# Design review: an antibody Fv against a STAS/SEC14 domain-containing protein

The target is a STAS/SEC14 domain-containing protein from Alphaproteobacteria.

Target sequence: MNLRLQPVQVATGSDDQESQLVFHEGFLVAVLVRLSDEHGADIGKWFLEAGFGRVDDPNPPIFADLDEAQAWITSQLA

Starting antibody, heavy and light variable domains: VH: QVQLLESGAVLARPGTSVKISCKASGFLFVIAYIHWVKQRPGQGLEWIGGNRALSGTTMYDPKFQGRVTITADTSTSTVFMELSSLRSEDTAVYYCARFRPSGFEYWGQGTLVTVSS VL: DIQMTQSPSSLSASVGDRVTITCKASQDISNDLSWYQQKPEKAPKSLIYYADRLKDGVPSRFSGSGSGTDYTLTISSLQPEDFATYYCLQSYSLPWTFGGGTKVEIK

Predicted starting complex, target first:
Amino acid sequence: MNLRLQPVQVATGSDDQESQLVFHEGFLVAVLVRLSDEHGADIGKWFLEAGFGRVDDPNPPIFADLDEAQAWITSQLA
Amino acid sequence: QVQLLESGAVLARPGTSVKISCKASGFLFVIAYIHWVKQRPGQGLEWIGGNRALSGTTMYDPKFQGRVTITADTSTSTVFMELSSLRSEDTAVYYCARFRPSGFEYWGQGTLVTVSS
Amino acid sequence: DIQMTQSPSSLSASVGDRVTITCKASQDISNDLSWYQQKPEKAPKSLIYYADRLKDGVPSRFSGSGSGTDYTLTISSLQPEDFATYYCLQSYSLPWTFGGGTKVEIK
Repeated sequence: MNLRLQPVQVATGSDDQESQLVFHEGFLVAVLVRLSDEHGADIGKWFLEAGFGRVDDPNPPIFADLDEAQAWITSQLA
Repeated sequence: QVQLLESGAVLARPGTSVKISCKASGFLFVIAYIHWVKQRPGQGLEWIGGNRALSGTTMYDPKFQGRVTITADTSTSTVFMELSSLRSEDTAVYYCARFRPSGFEYWGQGTLVTVSS
Repeated sequence: DIQMTQSPSSLSASVGDRVTITCKASQDISNDLSWYQQKPEKAPKSLIYYADRLKDGVPSRFSGSGSGTDYTLTISSLQPEDFATYYCLQSYSLPWTFGGGTKVEIK
């Protein structure tokens, strides 16, 4: 399953601004946000700021990196 | 700068309903989960439920399901909580809060709801 | 539903004391536990998330530990500004549940 990532900045209201839009077959399925120094030990990890459809999760996970995030998103779409 | 501004205190009678609001600013409202937390006078915190406007996803503690309705108005960036069939034990401060990676990172100032006969 | 048993419900301690507060979950919550501080007539404030991760800007005298069902908040050297009520929250499984709270009073 091929995901396409597109760098953007998201207005989270925090220093967590560096983001990736995640597309599957041309549809936006997730917004991933890189965690800033506001988050201590999780600096540089990726948070599921928003999921769409099957990727939506009311208890959003934190991913160690974009590879983990993409694997998780793929598992939600399968 | 993130702000959650709640509506003013309410005095209500048992058996009626109340609808309180939480106006958000400083972030992209539609993608956020906004939750409601209850605190009775001198008591602890109790999670009621939450909502994300974009998906329409709403979740409730079963203790409140059937009496609470959480909705959002994206045109005003406002989340509402309506509690029906009010009882004396519903007298409490109600906080709205935004959940992010570090838990409930941002809180409203709280809305006192007083239910008295 | 996951029950969170927080103890003690209150305690008194002197400035400089080491304070320990515990939360016990009725099942494994995989470190999806956060700690909050609340002062009178104020909204809660986040201290610790994911059991042991200190939120930026929180003094280093605060620490969290534990895993599985047993979690602890420690204040290594109590300061006068630490007078407050402390709550844990599990966010592992809906409905999310808070511990009953621990009121910390300075002697």

Every structure and every ranking in this document came from a model, not from an experiment.

## CDR-H1 and CDR-H3 across the target's loops and strands

Trial 1 made one mutation, H:Y33I, in CDR-H1. H: and L: mark the antibody's heavy and light chains, and residue numbers run sequentially along each chain. In the starting design, H:Tyr33 hydrogen-bonded to the target's Asp56 and packed against its Pro58. With H:Y33I installed, the antibody was predicted to be a superior binder, and the mutation entered the template. H:Ile33 itself held no steady contact with the target. Elsewhere, L:Asp32 gained a hydrogen bond to target Asn59 and L:Leu94 came to pack on Pro58, while H:Ser102 lost its hydrogen bond to target His39. The contacts at position 33 do not explain the gain, since the mutation gave up a hydrogen bond and a packing partner there.

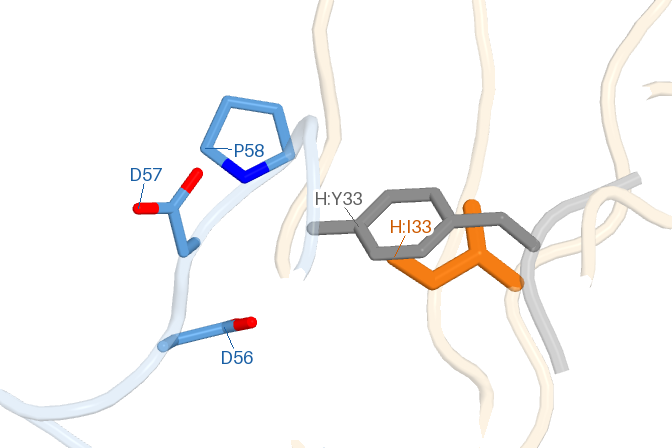
Close-up of H:Y33I, with the old tyrosine in gray, the new isoleucine in orange and the target's Asp56, Asp57 and Pro58 in blue. Dashes in these pictures mark polar contacts in a single prediction; the discussion ignores those that don't recur across predictions.

Trial 2 moved to CDR-H3 with H:P101L. In the template, H:Pro101 packed on the target's His39 and Phe47. Mutant H:P101L: target binding was predicted to be enhanced, and leucine joined the template. H:Leu101 packed on target Leu35, Phe47 and Ile62, three nonpolar side chains. Nearby, H:Phe99 began to pack on target Asn59, and H:Arg100 added packing on Phe47 but lost a hydrogen bond to Ser14. The likely reason is that leucine offers a larger greasy surface than proline to a nonpolar patch.

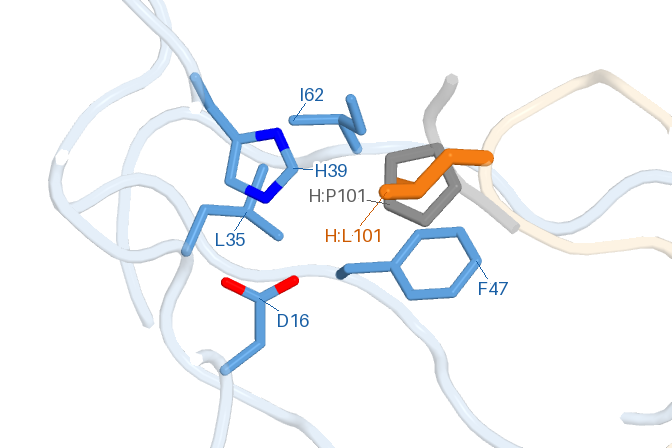
Close-up of H:P101L beside the target's Asp16, Leu35, His39, Phe47 and Ile62.

Trial 3 paired H:I33W in CDR-H1 with L:K55E in CDR-L2. H:Ile33 only grazed target Asp57 and Pro58, and L:Lys55 had no steady contact with the target. With both mutations, the antibody was expected to bind far less tightly, so the template stayed as it was. H:Trp33 actually gained contacts, packing on Asp57 and Pro58 and hydrogen-bonding to the backbone of Asp57, while L:Glu55 touched nothing steadily. Other heavy-chain contacts slipped: H:Phe27 and H:Arg100 no longer packed on target Thr12, and H:Arg52 no longer packed on Asp56. The bulk of tryptophan may have cost more than its new contacts returned, but the charge reversal at L:55 came with it, and the trial cannot separate the two.

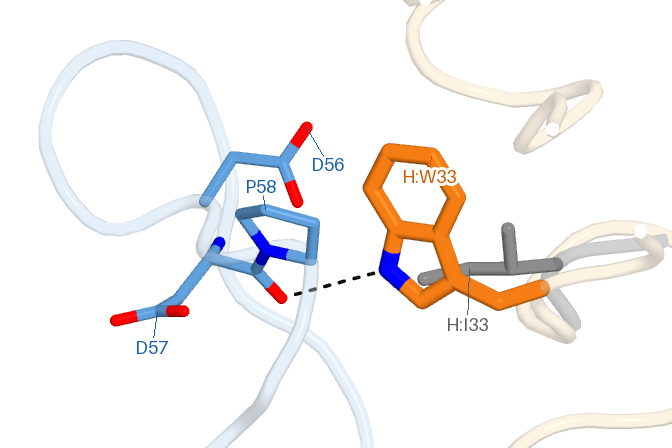
Close-up of H:I33W beside the target's Asp56, Asp57 and Pro58.

## CDR-L3 and CDR-H2 around Asp56 to Asn59

Trial 4 made two mutations in CDR-L3, L:S91N and L:L94I. L:Ser91 hydrogen-bonded to target Asn59 through both its backbone and its side chain, and L:Leu94 packed on target Pro58. Predicted affinity for the target after L:S91N and L:L94I: reduced, with the template unchanged. L:Asn91 kept both kinds of hydrogen bond to Asn59, but L:Ile94 lost its steady hold on Pro58. Packing by L:Trp96 on Pro58 and by H:Phe99 on Asn59 went too, as did the hydrogen bond from H:Ser102 to Asn59. The lost nonpolar contact at L:94 is a plausible contributor, though the larger side chain at L:91 could equally have done the harm.

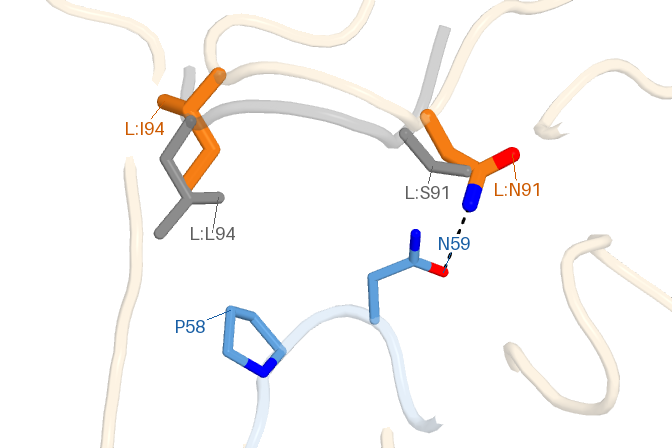
Close-up of L:S91N and L:L94I beside the target's Pro58 and Asn59.

Trial 5 combined H:R52N in CDR-H2 with L:W96F in CDR-L3. H:Arg52 formed a salt bridge with target Asp56, packed on it, and hydrogen-bonded to the backbone of Asp57. L:Trp96 packed on Pro58. With H:R52N and L:W96F installed, the antibody was predicted to be a far inferior binder, and neither mutation was kept. H:Asn52 held only a hydrogen bond to Asp56, and L:Phe96 made slight contact with Pro58. Asparagine carries no charge, so the loss of the salt bridge to an acidic residue is a likely part of the drop; the share owed to L:W96F is unknown.

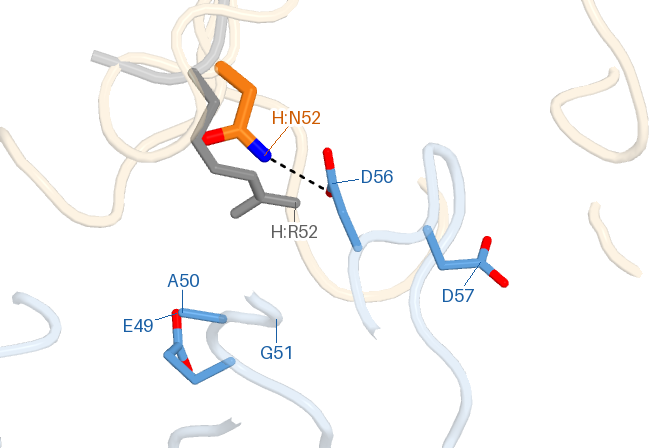
Close-up of H:R52N beside the target's Glu49, Ala50, Gly51, Asp56 and Asp57.

## The CDR-H3 tip

Trial 6 changed two CDR-H3 residues, H:R100V and H:S102E. H:Arg100 made salt bridges with target Asp16 and Glu49 and packed on Thr12, Phe47 and Glu49. H:Ser102 hydrogen-bonded to Asn59. Mutant H:R100V with H:S102E: target binding was predicted to be greatly diminished, and the template was retained. The model could no longer place the antibody on the target with confidence, so no new contacts can be read for either residue. Valine removed a positive charge that faced two acids, while glutamate added a negative one to the same loop. Either change could have hurt, and the trial does not say which weighed more.

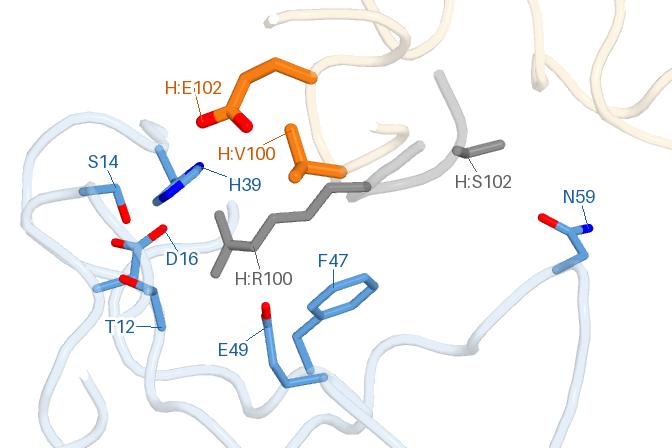
Close-up of H:R100V and H:S102E beside the target's Thr12, Ser14, Asp16, His39, Phe47, Glu49 and Asn59.

Trial 7 returned to position H:101 with H:L101Y, again alongside L:W96F. H:Leu101 packed on target Leu35, Phe47 and Ile62, and L:Trp96 on Pro58. With this pair, the antibody was expected to bind less tightly, and the template did not change. H:Tyr101 kept all three of leucine's partners, added packing on His39 and gained a hydrogen bond to Asp42. L:Phe96 again had only a light touch on Pro58, and L:Ser91 lost its side-chain hydrogen bond to Asn59. The contacts at H:101 do not account for the decline. The weaker contact at L:96 might, but no variant isolates it.

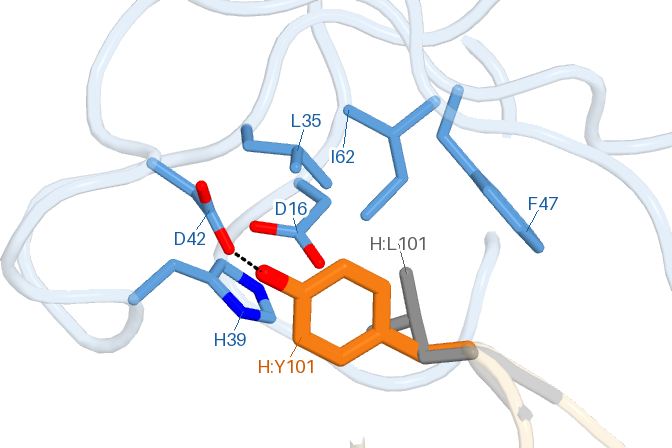
Close-up of H:L101Y beside the target's Asp16, Leu35, His39, Asp42, Phe47 and Ile62.

## CDR-H2 position 52 and its neighbors

Trial 8 made a single mutation, H:R52M, at the residue that held target Asp56 by salt bridge and packing and also hydrogen-bonded to the backbone of Asp57. Predicted affinity for the target after H:R52M: greatly reduced, so arginine stayed in the template. H:Met52 made only passing contact with Gly51 and Asp56. H:Ile33 gained packing on Pro60, but H:Phe27 and H:Arg100 lost theirs on Thr12. Methionine is long and flexible but uncharged, which suggests that reach alone does not replace a positive charge beside Asp56. Because nothing else was changed, this drop belongs to position 52.

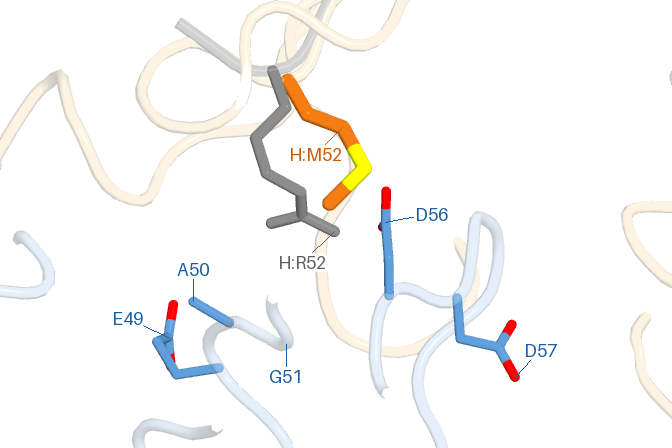
Close-up of H:R52M beside the target's Glu49, Ala50, Gly51, Asp56 and Asp57.

Trial 9 paired H:R52W with L:Y49W, a light-chain framework mutation. H:Arg52 had its usual salt bridge to Asp56, and L:Tyr49 hydrogen-bonded to target His39. With H:R52W and L:Y49W installed, the antibody was predicted to be a far inferior binder, and the template was left alone. H:Trp52 found no steady contact. L:Trp49 exchanged the hydrogen bond for packing on His39 and Ile62, while L:Tyr50 stopped packing on Ile62. Losing the positive charge at H:52 again offers a likely reason, with the effect of L:Y49W unresolved.

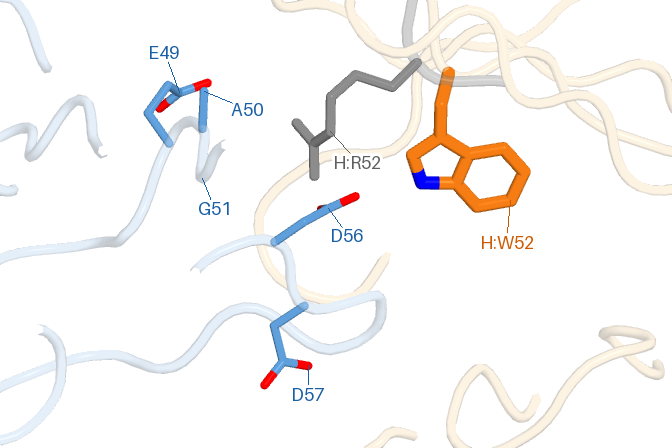
Close-up of H:R52W beside the target's Glu49, Ala50, Gly51, Asp56 and Asp57.

Trial 10 combined H:I33Y, which restored the starting residue, with H:R52K, which kept the positive charge. H:Ile33 brushed Asp57 and Pro58; H:Arg52 held Asp56 and the backbone of Asp57. Mutant H:I33Y with H:R52K: target binding was predicted to be diminished, and the template stood. H:Lys52 kept the salt bridge and packing on Asp56 and hydrogen-bonded to the backbone of Gly51. H:Tyr33 regained its hydrogen bond to Asp56 and packed on Asp56 and Pro58. Even so, H:Val2, H:Phe27 and H:Leu28 lost their contacts with target Gly13, Thr12 and Ala11. The local contacts look sound, so they do not explain the result, and the two mutations cannot be told apart.

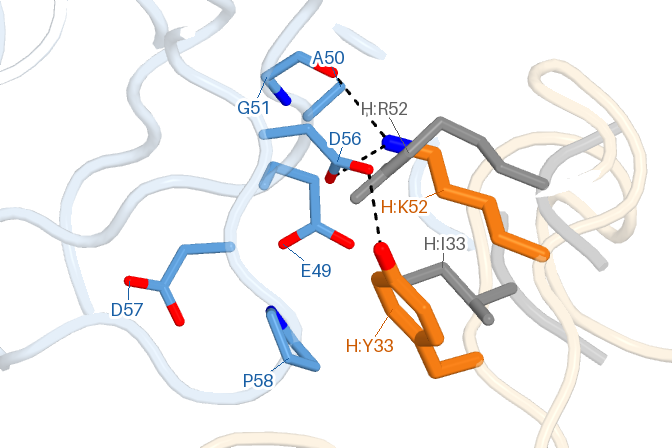
Close-up of H:R52K and H:I33Y beside the target's Glu49, Ala50, Gly51, Asp56, Asp57 and Pro58.

Trial 11 joined H:R52I to L:W96Y. The residues replaced were the arginine bridged to Asp56 and the tryptophan packed on Pro58. With both in place, the antibody was expected to bind far less tightly, and neither was carried forward. H:Ile52 packed on Pro58 but left Asp56 without its salt bridge, although H:Ser55 picked up a hydrogen bond to that aspartate. L:Tyr96 only skimmed Pro58 and Asn59. A nonpolar side chain cannot balance the charge of Asp56, which probably contributed; L:W96Y may have added to the loss.

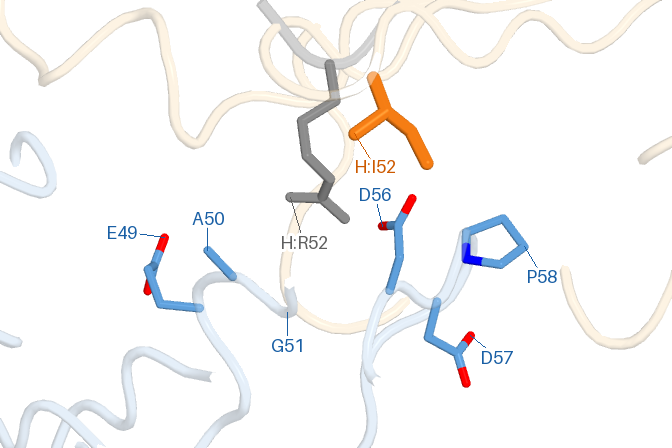
Close-up of H:R52I beside the target's Glu49, Ala50, Gly51, Asp56, Asp57 and Pro58.

## The light chain at Asn59

Trial 12 made H:Y106R, late in CDR-H3, and L:D32L, in CDR-L1. H:Tyr106 had little more than a glancing contact with target Gly13, while L:Asp32 hydrogen-bonded to Asn59. Predicted affinity for the target after H:Y106R and L:D32L: improved, and both entered the template. H:Arg106 had no steady contact, and L:Leu32 barely reached Asn59. H:Ile33 gained packing on Pro60. The direct contacts at the mutated positions became fewer, so they do not explain the gain, and neither mutation can claim it alone.

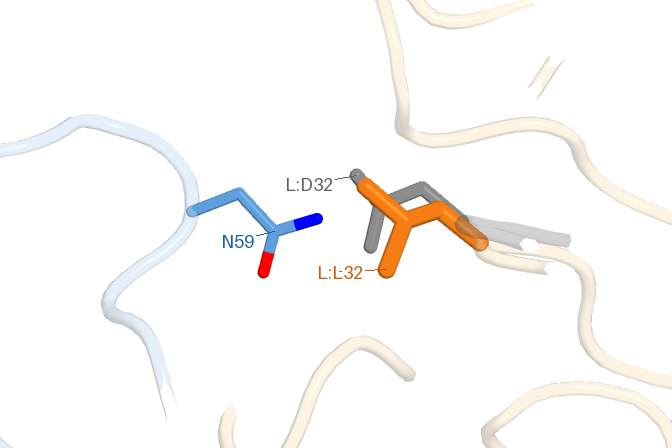
Close-up of L:D32L beside the target's Asn59.

Trial 13 tested L:L32F on its own. L:Leu32 had only slight contact with Asn59. With L:L32F installed, the antibody was predicted to be an inferior binder, and leucine remained in the template. L:Phe32 packed on Asn59, so the added contact did not translate into better predicted binding. The larger aromatic ring may fit less well here, but the contacts show no clear cause.

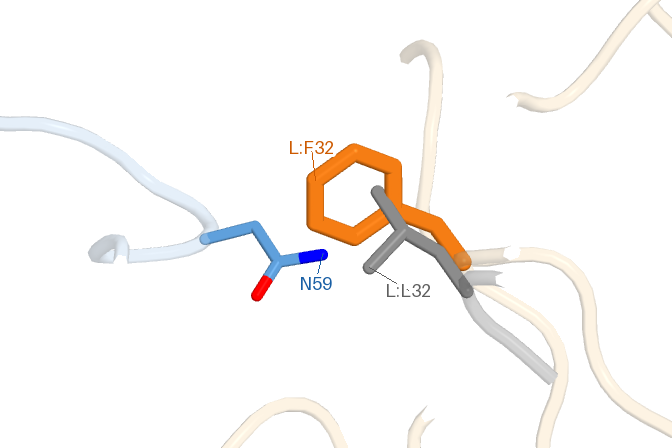
Close-up of L:L32F beside the target's Asn59.

Trial 14 paired H:L54I in CDR-H2 with L:S91A in CDR-L3. H:Leu54 packed on target Phe52, and L:Ser91 hydrogen-bonded to Asn59 through backbone and side chain. Mutant H:L54I with L:S91A: target binding was predicted to be enhanced, and both mutations joined the template. H:Ile54 still packed on Phe52. L:Ala91 gave up the side-chain hydrogen bond but kept the backbone one. The key contacts therefore survived, although nothing in them explains why the pair did better, or which member mattered.

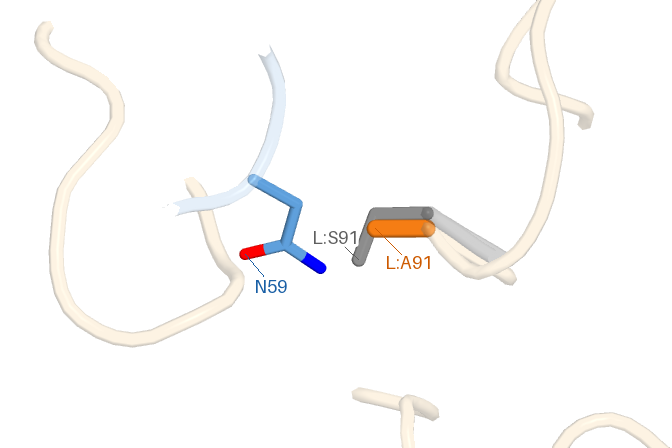
Close-up of L:S91A beside the target's Asn59.

## CDR-H3 position 99 with CDR-H2 and CDR-L2

Trial 15 combined H:I54V with H:F99I. H:Ile54 packed on Phe52, and H:Phe99 packed on Asn59. With the two together, the antibody was expected to bind far less tightly, and the template was kept. H:Val54 barely met Phe52, and H:Ile99 had no steady contact. Packing also disappeared between H:Ile33 and Pro60, H:Met59 and Pro58, and H:Arg100 and Phe47, while the backbone of L:Tyr92 gained a hydrogen bond to Asn59. Both new side chains are smaller than the old ones, and lost packing is a likely reason, without a way to divide the blame.

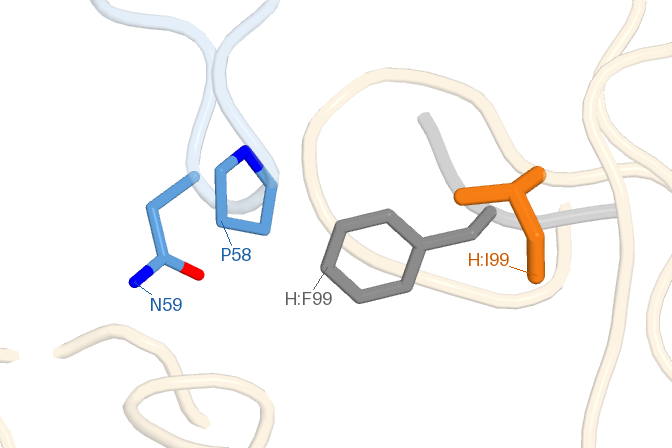
Close-up of H:F99I beside the target's Pro58 and Asn59.

Trial 16 repeated H:F99I, this time with L:D56S in CDR-L2. H:Phe99 packed on Asn59; L:Asp56 packed on target Glu38 despite the like charge. Predicted affinity for the target after H:F99I and L:D56S: greatly reduced, leaving the template in place. H:Ile99 again had no steady contact, whereas L:Ser56 still packed on Glu38 and removed the like-charge pairing. The same three packing contacts vanished as in trial 15. That shared pattern points toward the loss of the aromatic ring at H:99, though neither trial isolates it.

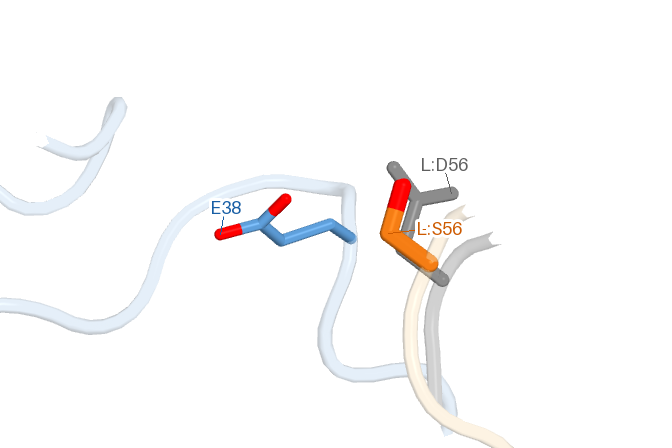
Close-up of L:D56S beside the target's Glu38.

## The whole interface

The best design overall was the template left by trial 14. It carries H:Y33I, H:L54I, H:P101L, H:Y106R, L:D32L and L:S91A, and it was predicted to bind far better than the starting antibody.

Final antibody, heavy and light variable domains: VH: QVQLLESGAVLARPGTSVKISCKASGFLFVIAIIHWVKQRPGQGLEWIGGNRAISGTTMYDPKFQGRVTITADTSTSTVFMELSSLRSEDTAVYYCARFRLSGFERWGQGTLVTVSS VL: DIQMTQSPSSLSASVGDRVTITCKASQDISNLLSWYQQKPEKAPKSLIYYADRLKDGVPSRFSGSGSGTDYTLTISSLQPEDFATYYCLQAYSLPWTFGGGTKVEIK

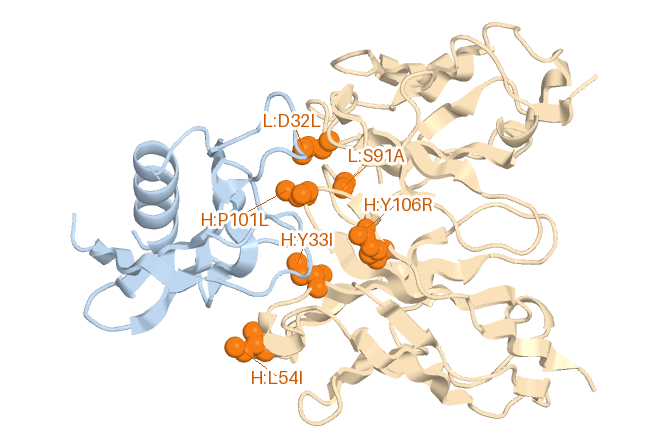
The whole final complex, with the target in pale blue, the antibody in pale orange and the side chains that differ from the start as orange spheres.

## What this target wants from a binder

The predictions most clearly favor a positive charge at H:52, facing the target's Asp56. Methionine alone was predicted to be far worse there, and asparagine, tryptophan and isoleucine fared as badly in pairs. Lysine kept the salt bridge, but its pair still fell short, so arginine remains the favored choice. H:Arg100 plays a similar role toward Asp16 and Glu49, and replacing it is best avoided, though its only test came with H:S102E.

The nonpolar patch of Leu35, Phe47 and Ile62 favors leucine at H:101 over proline. Isoleucine at H:54 packs well on Phe52, and phenylalanine at H:99 appears worth keeping against Asn59. At H:33, isoleucine was favored over tyrosine, and the trials that put a large aromatic back did poorly, each with a second mutation present.

On the light chain, the predictions favor leucine over phenylalanine at L:32. Alanine at L:91, which keeps the backbone hydrogen bond to Asn59, and tryptophan at L:96, which packs on Pro58, are also reasonable choices, but both rest on paired mutations. Extra contacts are a poor guide by themselves: H:I33W, H:L101Y and L:L32F all gained some, and all belonged to designs predicted to bind worse.